# Changing side chains on a minibinder for a Bacteriovorax histidine kinase

The surface this binder covers is a mostly helical, largely hydrophobic strip, with leucines, methionines and phenylalanines bordered by polar and charged side chains. It belongs to a Bacteriovorax protein containing a signal transduction histidine kinase dimerisation/phosphoacceptor domain.

Target sequence: MSTEENLISKSSLTEKNRELQRELDSARALIKKYEGIIADLQAENSSNLKKFSHDLASPLQILSMTIESLQDRAPEFSTTLDRMKRSTDNMIEIINSIRKLQKAMPATPSKELKVV

The starting 66-residue binder: MSFSPEYREKVERYISQIDNPDAKEQFETLLRMDSEDAKFALNALFSIYDKSGGGPFFDAFFFFFA

In silico complex, binder last:
């Protein structure tokens, strides 16, 4: 290979390498953006689960007690009411288990947003 | 006291969104009871639906009527 041919070949490879580097940098920026979005969604899901488990306990207890009253007052519906009671009590048990797990874990790190 | 026509229509619209046939039967049974206790149970179920963020989380997480 002549020296001139080597310089042209190196110049072409150098330009191709710079183009690939720009594309890599763009892809890295996009990945970082998506990583931020994923972290925000994960924090939101964890916060939503905590809210649901805390907010659902009272209406589930009310429902269980009300179904017991209906079981006493409307025995002609006992097949359906018994199923409702079991489903409600199962949900109460699941909610209580989730609340125990949440008490054992540290709080999710909050996202800091400040506007001056 | 019996359910108002407006309340029955509200409950029937909600029932139409339920895919689980056991859940549908439970809500329909409460409508047939047409009593204050049945209305109280329905209102508790609506509160659970609202607080759980809607049907997908409610259905997937707890199998409410399994």
């Amino acid at each position: 290979m002549s020296t001139e041919e080597n310089l042209i070949s190196k110049s072409s490879l150098t330009e191709k390498n710079r183009e690939l580097q720009r594309e890599l940098d763009s892809a890295r920026a996009l990945i970082k953006k998506y990583e931020g979005i994923i972290a925000d969604l994960q924090a939101e899901n964890s916060s939503n689960l905590k809210k649901f488990s805390h907010d659902l306990a009272s209406p589930l207890q009310i429902l269980s007690m009300t179904i017991e009253s209906l079981q006493d007052r409307a025995p002609e519906f006992s097949t359906t009411l018994d199923r409702m009671k079991r489903s409600t009590d199962n949900m109460i048990e699941i909610i209580n288990s989730i609340r125990k797990l949440q008490k054992a874990m540290p709080a999710t790190p909050s996202k800091e947003l400040k506007v001056v | 006291m019996s359910f108002s026509p407006e309340y029955r229509e509200k409950v029937e619209r909600y029932i139409s969104q339920i895919d689980n046939p056991d859940a549908k039967e439970q809500f329909e049974t409460l409508l047939r009871m047409d009593s204050e206790d049945a209305k109280f149970a329905l209102n508790a179920l609506f509160s659970i639906y609202d607080k759980s963020g809607g049907g997908p989380f409610f259905d997937a997480f707890f199998f409410f009527f399994a």

Every structure and binding outcome here is computed, and none has been measured. Each mutant is built on the running best, initially the starting binder, and compared with it. Changes are always in the binder, and target residues are marked as such.

## G53L and A66S

Both positions lie in loops: G53 has no steady target contact, and A66 only grazes target S87. The resulting mutant is predicted to bind about as tightly as the running best, and is not kept. Neither new side chain holds a contact, which probably explains the indifference.

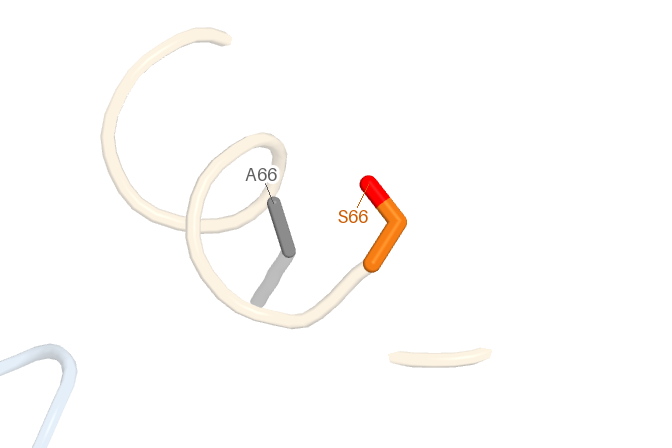
A66S, with the old binder overlaid on the new pose, old side chain gray and new orange; target residues, blue in these close-ups, are too distant to appear. Dashes in these pictures mark polar contacts in a single prediction; the text counts only contacts that most of the models share.

## K51H and F64I

K51 in helix 3 rests against target D55, while F64 in helix 4 touches target M91 and makes a backbone hydrogen bond to target S87. For this pair, modelled binding is much like that of the running best, which stays. H51 still meets target D55. I64 loses its contacts, but binder F65 settles onto target N90, M91 and I94, perhaps compensating.

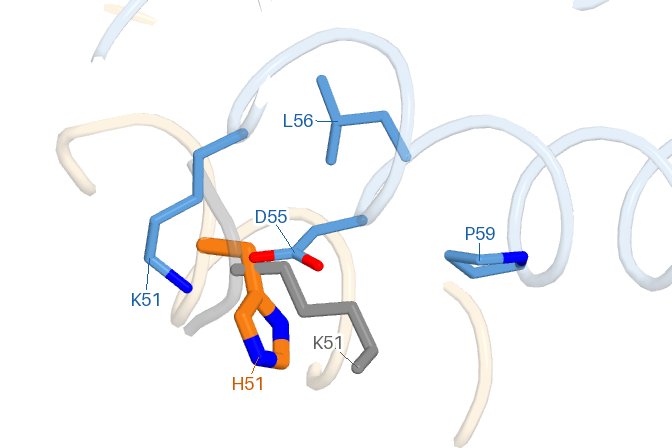
Binder change K51H beside the target's own K51, D55, L56 and P59.

## M33H and F62P

M33 in helix 2 sits against target L70, F77 and L81; F62 in helix 4 has no steady partner. Were the binder to take on both changes, a loss of binding would be expected, so they are dropped. H33 keeps target L70 and F77 and reaches A74, but loses L81. A polar ring may suit this greasy patch poorly, though proline could also disrupt helix 4.

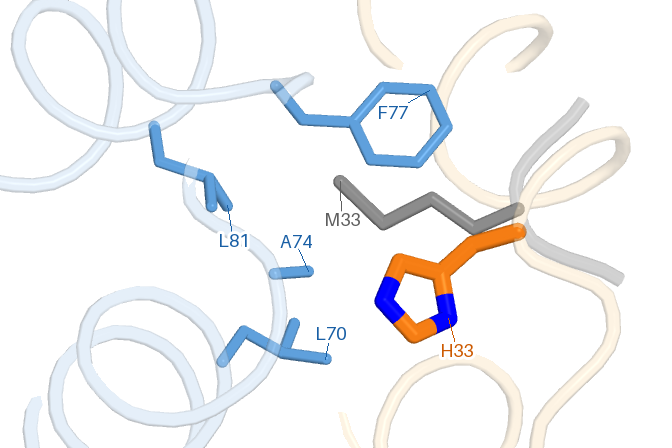
M33H among target L70, A74, F77 and L81.

## A41G and F62I

A41 in helix 3 brushes target L63, T66 and L70, and F62 makes no lasting contact. With these changes introduced, computed affinity falls, and neither is retained. G41 no longer reaches target L70, and I62 finds no partner. Glycine removes a methyl group and tends to destabilize helices, a plausible cause that this pair cannot isolate.

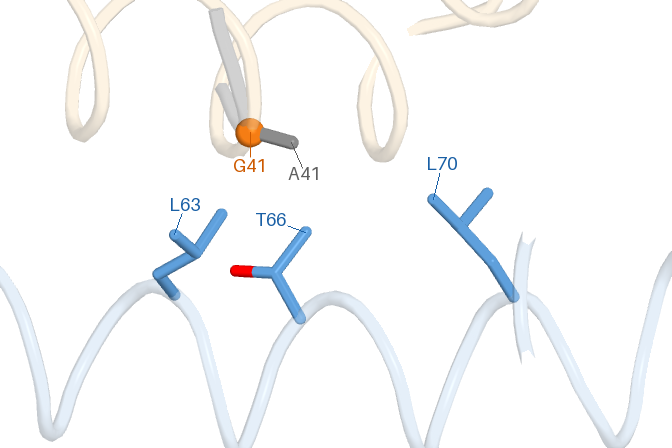
A41G facing target L63, T66 and L70.

## T29A and I48A

T29 in helix 2 leans on target F77 and T80, and I48 in helix 3 covers target L56, P59 and L60. Predicted affinity for this mutant goes down sharply, and it is discarded. The complex cannot be modelled with confidence, so there are no new contacts to read. Shortening both side chains probably strips hydrophobic packing from both helices.

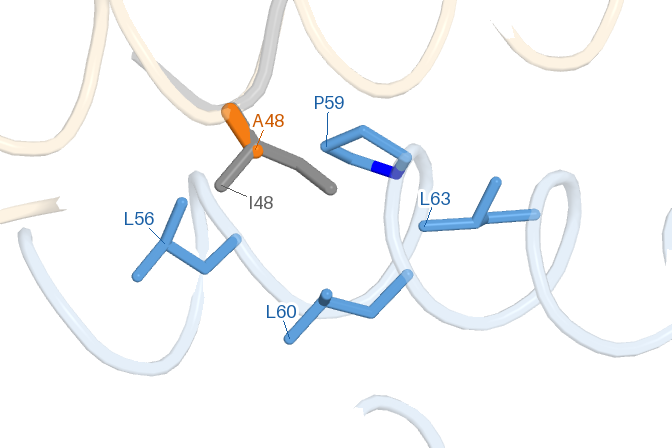
I48A with target L56, P59, L60 and L63.

## A44N and I48F

In helix 3, A44 lies against target L63, one turn from I48 and its partners, target L56, P59 and L60. This mutant is predicted to be a far looser binder than the running best, and is set aside. Again, no reliable arrangement emerges. Position 48 may need a close fit that neither alanine nor phenylalanine supplies, but a polar asparagine facing leucine could also be costly.

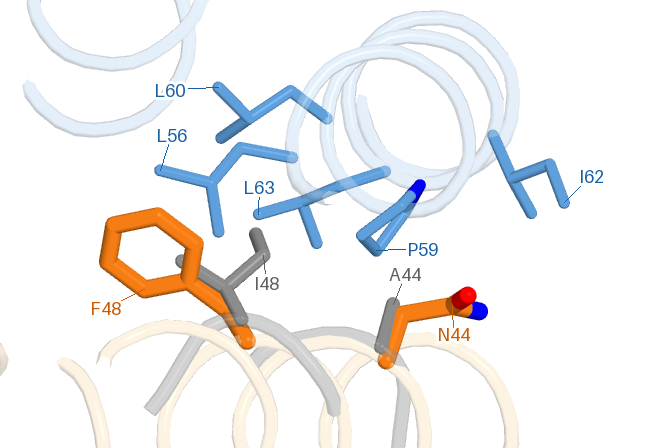
I48F and A44N with target L56, P59, L60, I62 and L63.

## Q26F and S52A

Q26 in helix 2 contacts target T80 and M84, and S52 in helix 3 meets target L56. As for this pair, it is modelled to bind much like the running best, which stands. F26 lies against target R83 and M84, while A52 only skims target F52 and L56. A gain at one position might cancel a loss at the other, or both could be neutral.

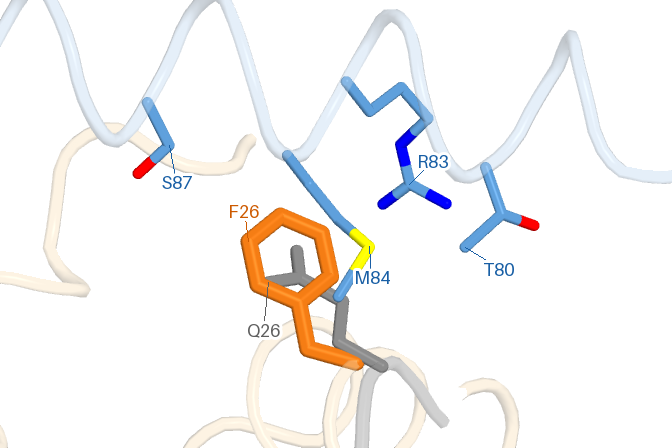
Q26F near target T80, R83, M84 and S87.

## K51I and F62I

K51 touches target D55, whereas F62 has no regular partner. Making both changes would bring little shift in expected binding, so neither is adopted here. I51 spreads across target F52, D55 and L56, and I62 grazes target S87 and M91. The extra contacts alone evidently do not guarantee a benefit. Since F62I also accompanied A41G in a mutant predicted to be weaker, it could be masking one.

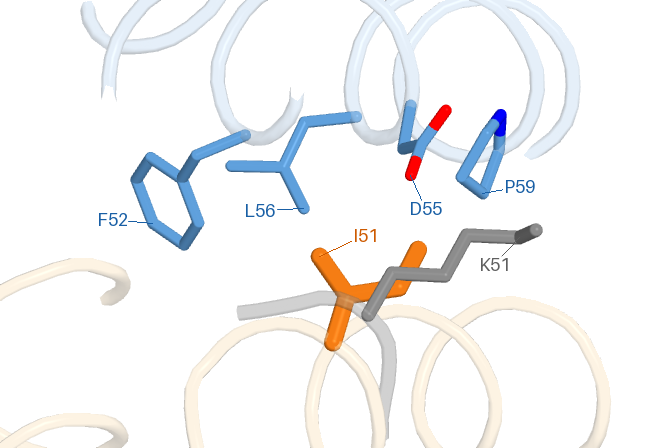
K51I against target F52, D55, L56 and P59.

## A44L and L45M

These helix 3 neighbors both contact target L63. With the two changes in place, predicted affinity holds roughly steady, and the running best is unchanged. L44 extends to target I62 as well as L63, and M45 stays on L63. There seems to be room for a larger hydrophobic group at 44, so bulk alone is unlikely to explain any trouble from asparagine.

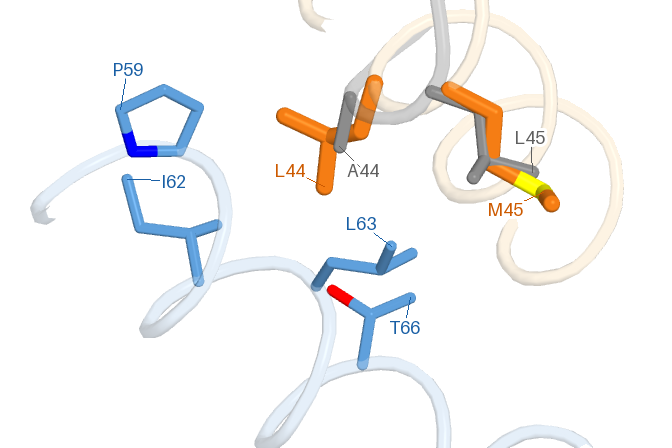
A44L and L45M beside target P59, I62, L63 and T66.

## Q26F and K51I

Q26 starts on target T80 and M84, and K51 on target D55. Predicted affinity goes up, and this mutant becomes the running best. F26 covers target T80, R83 and M84, while I51 touches target D55 and L56. Phenylalanine can pack against methionine and the flat face of arginine, and isoleucine suits a neighboring leucine. Both changes were roughly neutral in their earlier pairings, so either small gains add up or those partners hid them.

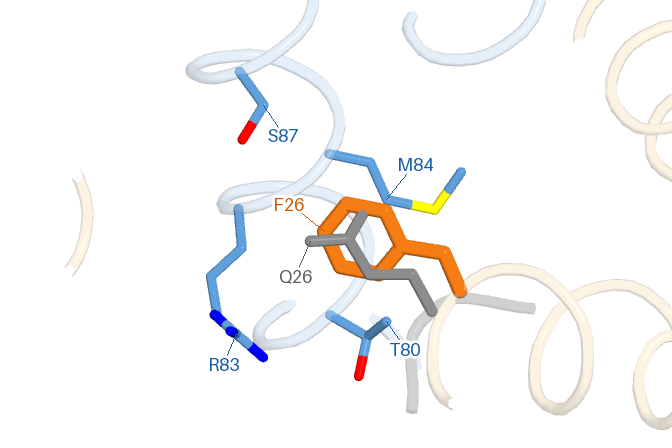
Q26F alongside target T80, R83, M84 and S87.

## D37R and A38F

D37 in helix 3 forms a salt bridge with target R73, hydrogen bonds to target S69 and touches target L70, which A38 just brushes. The mutant comes out as a much looser binder in the prediction and is abandoned. No trustworthy complex is obtained. Arginine would put a positive charge opposite target R73, and phenylalanine may crowd a spot occupied by alanine; either could be responsible.

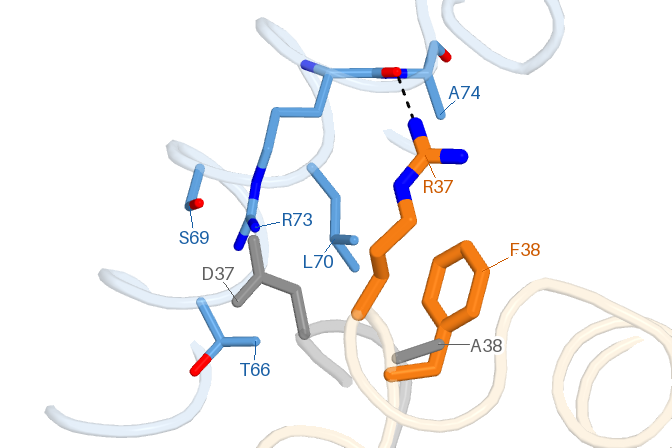
D37R and A38F with target T66, S69, L70, R73 and A74.

## E25D and F26Q

In the running best, E25 of helix 2 hydrogen bonds to target T80 and forms a salt bridge with target R83, while F26 covers both and target M84. This combination is computed to bind more loosely and goes no further. D25 scarcely reaches target T80 and R83, and Q26 keeps T80 and M84 but loses R83. Loosening the hold on that arginine from both positions is a likely cost.

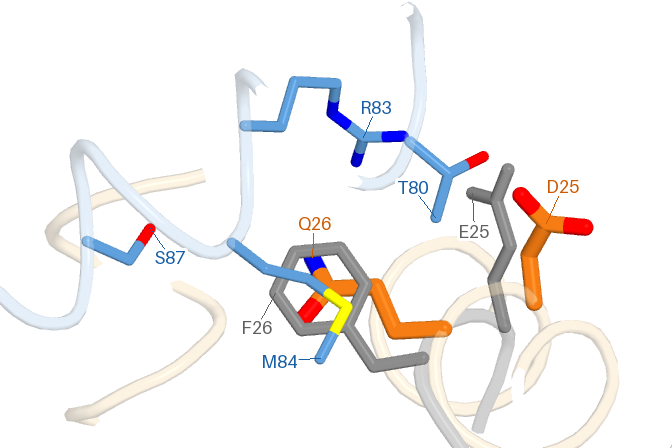
F26Q and E25D near target T80, R83, M84 and S87.

## D22A and E25H

Both helix 2 acids form salt bridges with target R83, and E25 also hydrogen bonds to target T80. Taking on these changes would mean a predicted loss of binding, so the acids stay. A22 has no steady contact, and H25 keeps the hydrogen bond to target T80 without the salt bridge. Leaving target R83 without an acidic partner probably explains the decline.

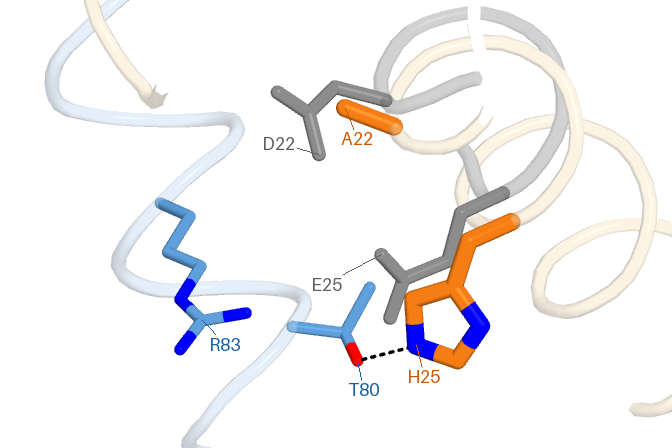
E25H and D22A beside target T80 and R83.

## E25T and D37H

E25 engages target T80 and R83, and D37 engages target S69, L70 and R73. With both replaced, modelled affinity is about level, and the running best remains. T25 hardly touches target T80, but H37 hydrogen bonds to target S69 and R73 and rests against L70 and R73. Neither original salt bridge appears indispensable, perhaps because binder D22 is still present and histidine offers substitute contacts.

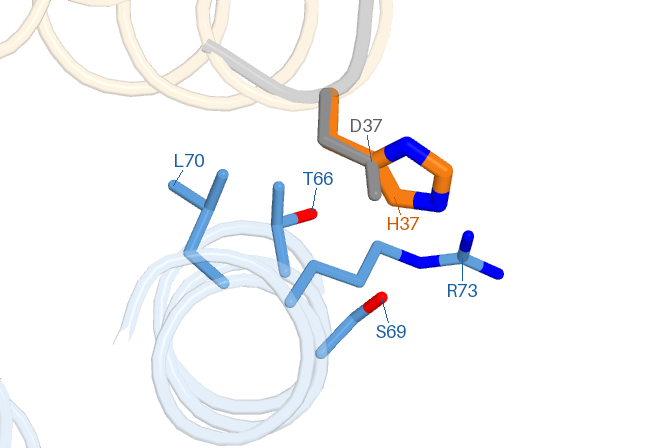
D37H facing target T66, S69, L70 and R73.

## K24R and M33I

In helix 2, K24 has no steady target contact, and M33 sits on target L70, F77 and L81. Predicted affinity rises, making this the new running best. I33 keeps those partners and adds target A74, while R24 remains off the interface. Elsewhere, binder R32 meets target F77 and binder F65 meets target M91. A branched, fully hydrophobic side chain may fill the patch better, although a contribution from K24R cannot be excluded.

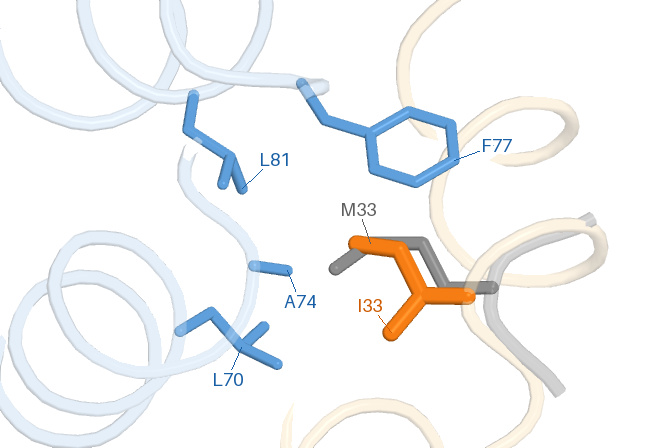
M33I among target L70, A74, F77 and L81.

## K39A and L45Y

In helix 3, K39 has no regular partner and L45 touches target L63. The result is expected to bind about as tightly as the running best, and is not carried forward. Neither A39 nor Y45 holds a contact. Binder F40 picks up target I62 and T66, while binder F26 slips off target T80 and R83, so gains and losses may balance.

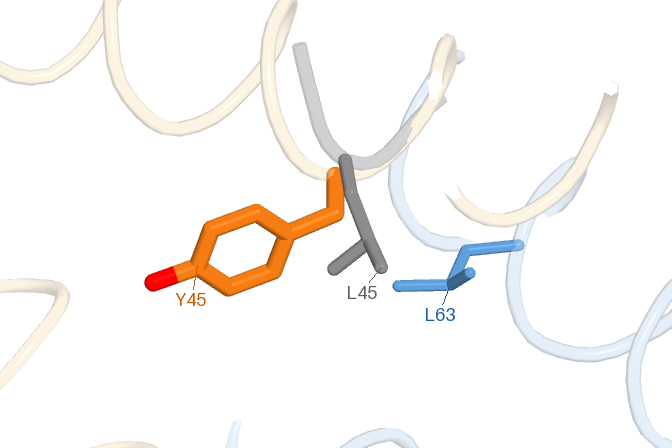
L45Y with target L63.

## I33M and F57E

I33 contacts target L70, A74, F77 and L81, and F57 in helix 4 lies against target F52. This pair is modelled to bind more loosely, so both changes are rejected. M33 gives up target A74, and E57 makes no steady contact. That fits a preference for isoleucine at 33, but trading an aromatic contact for a charge could equally account for it.

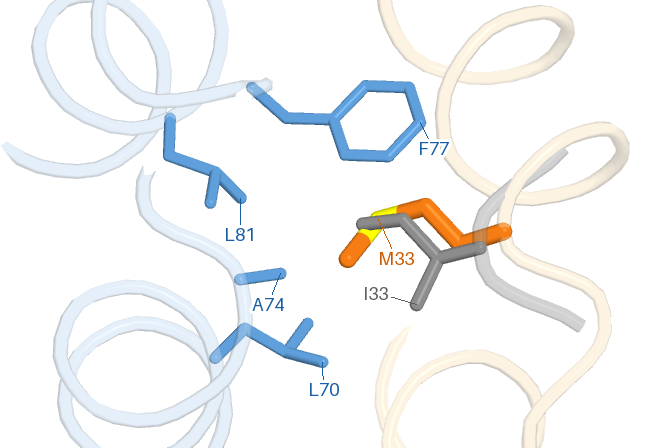
I33M beside target L70, A74, F77 and L81.

## D22H and D37N

D22 forms a salt bridge with target R83, and D37 forms one with target R73 while also contacting target S69 and L70. Were both replaced, predicted binding would weaken, so the running best stays. H22 has no steady partner, and N37 keeps target S69 and L70 but, unlike histidine earlier, loses R73. Binder E25 and F26 also lose target T80. Weaker anchoring to both arginines is the likely cause.

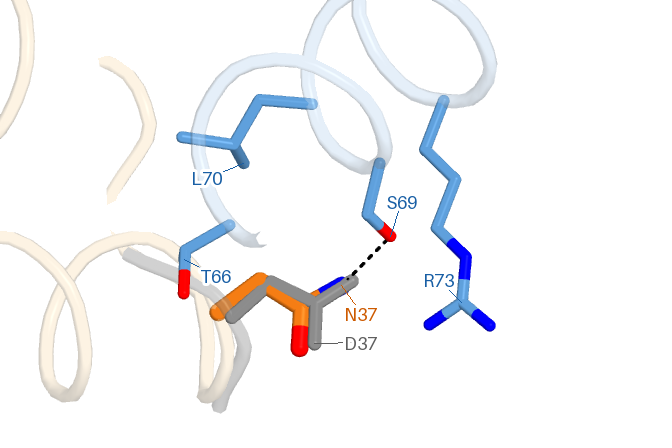
D37N facing target T66, S69, L70 and R73.

## The overall best

The best design carries K24R, Q26F, M33I and K51I. Its interface is modelled with confidence, and it is predicted to bind far better than the starting binder.

Final sequence: MSFSPEYREKVERYISQIDNPDAREFFETLLRIDSEDAKFALNALFSIYDISGGGPFFDAFFFFFA

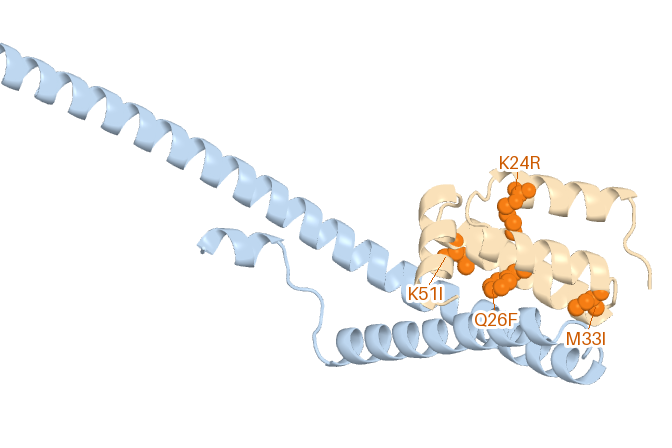
The whole final complex, with the target pale blue, the binder pale orange and side chains that differ from the start as orange spheres.

## What this target wants

The predictions favor well-fitted hydrophobic side chains along the strip: isoleucine at binder position 48 over target L56, P59 and L60, isoleucine at 33 against target L70, A74, F77 and L81, and the combination of phenylalanine at 26 on target R83 and M84 with isoleucine at 51 near target L56. Binder T29, A41 and F57 look worth preserving, while 44 accepts leucine and 45 tolerates methionine or tyrosine.

They also favor partners for the target's arginines. Keep binder D22 opposite target R83, with E25 as more dispensable support, and give position 37 aspartate or histidine to engage target S69 and R73.

Because every change came in a pair, individual assignments remain inferences. With that caution, the predictions argue against resizing I48, putting polar or charged groups at 33, 44 or 57, placing arginine at 37 with a bulky neighbor at 38, and introducing glycine or proline into the binding helices.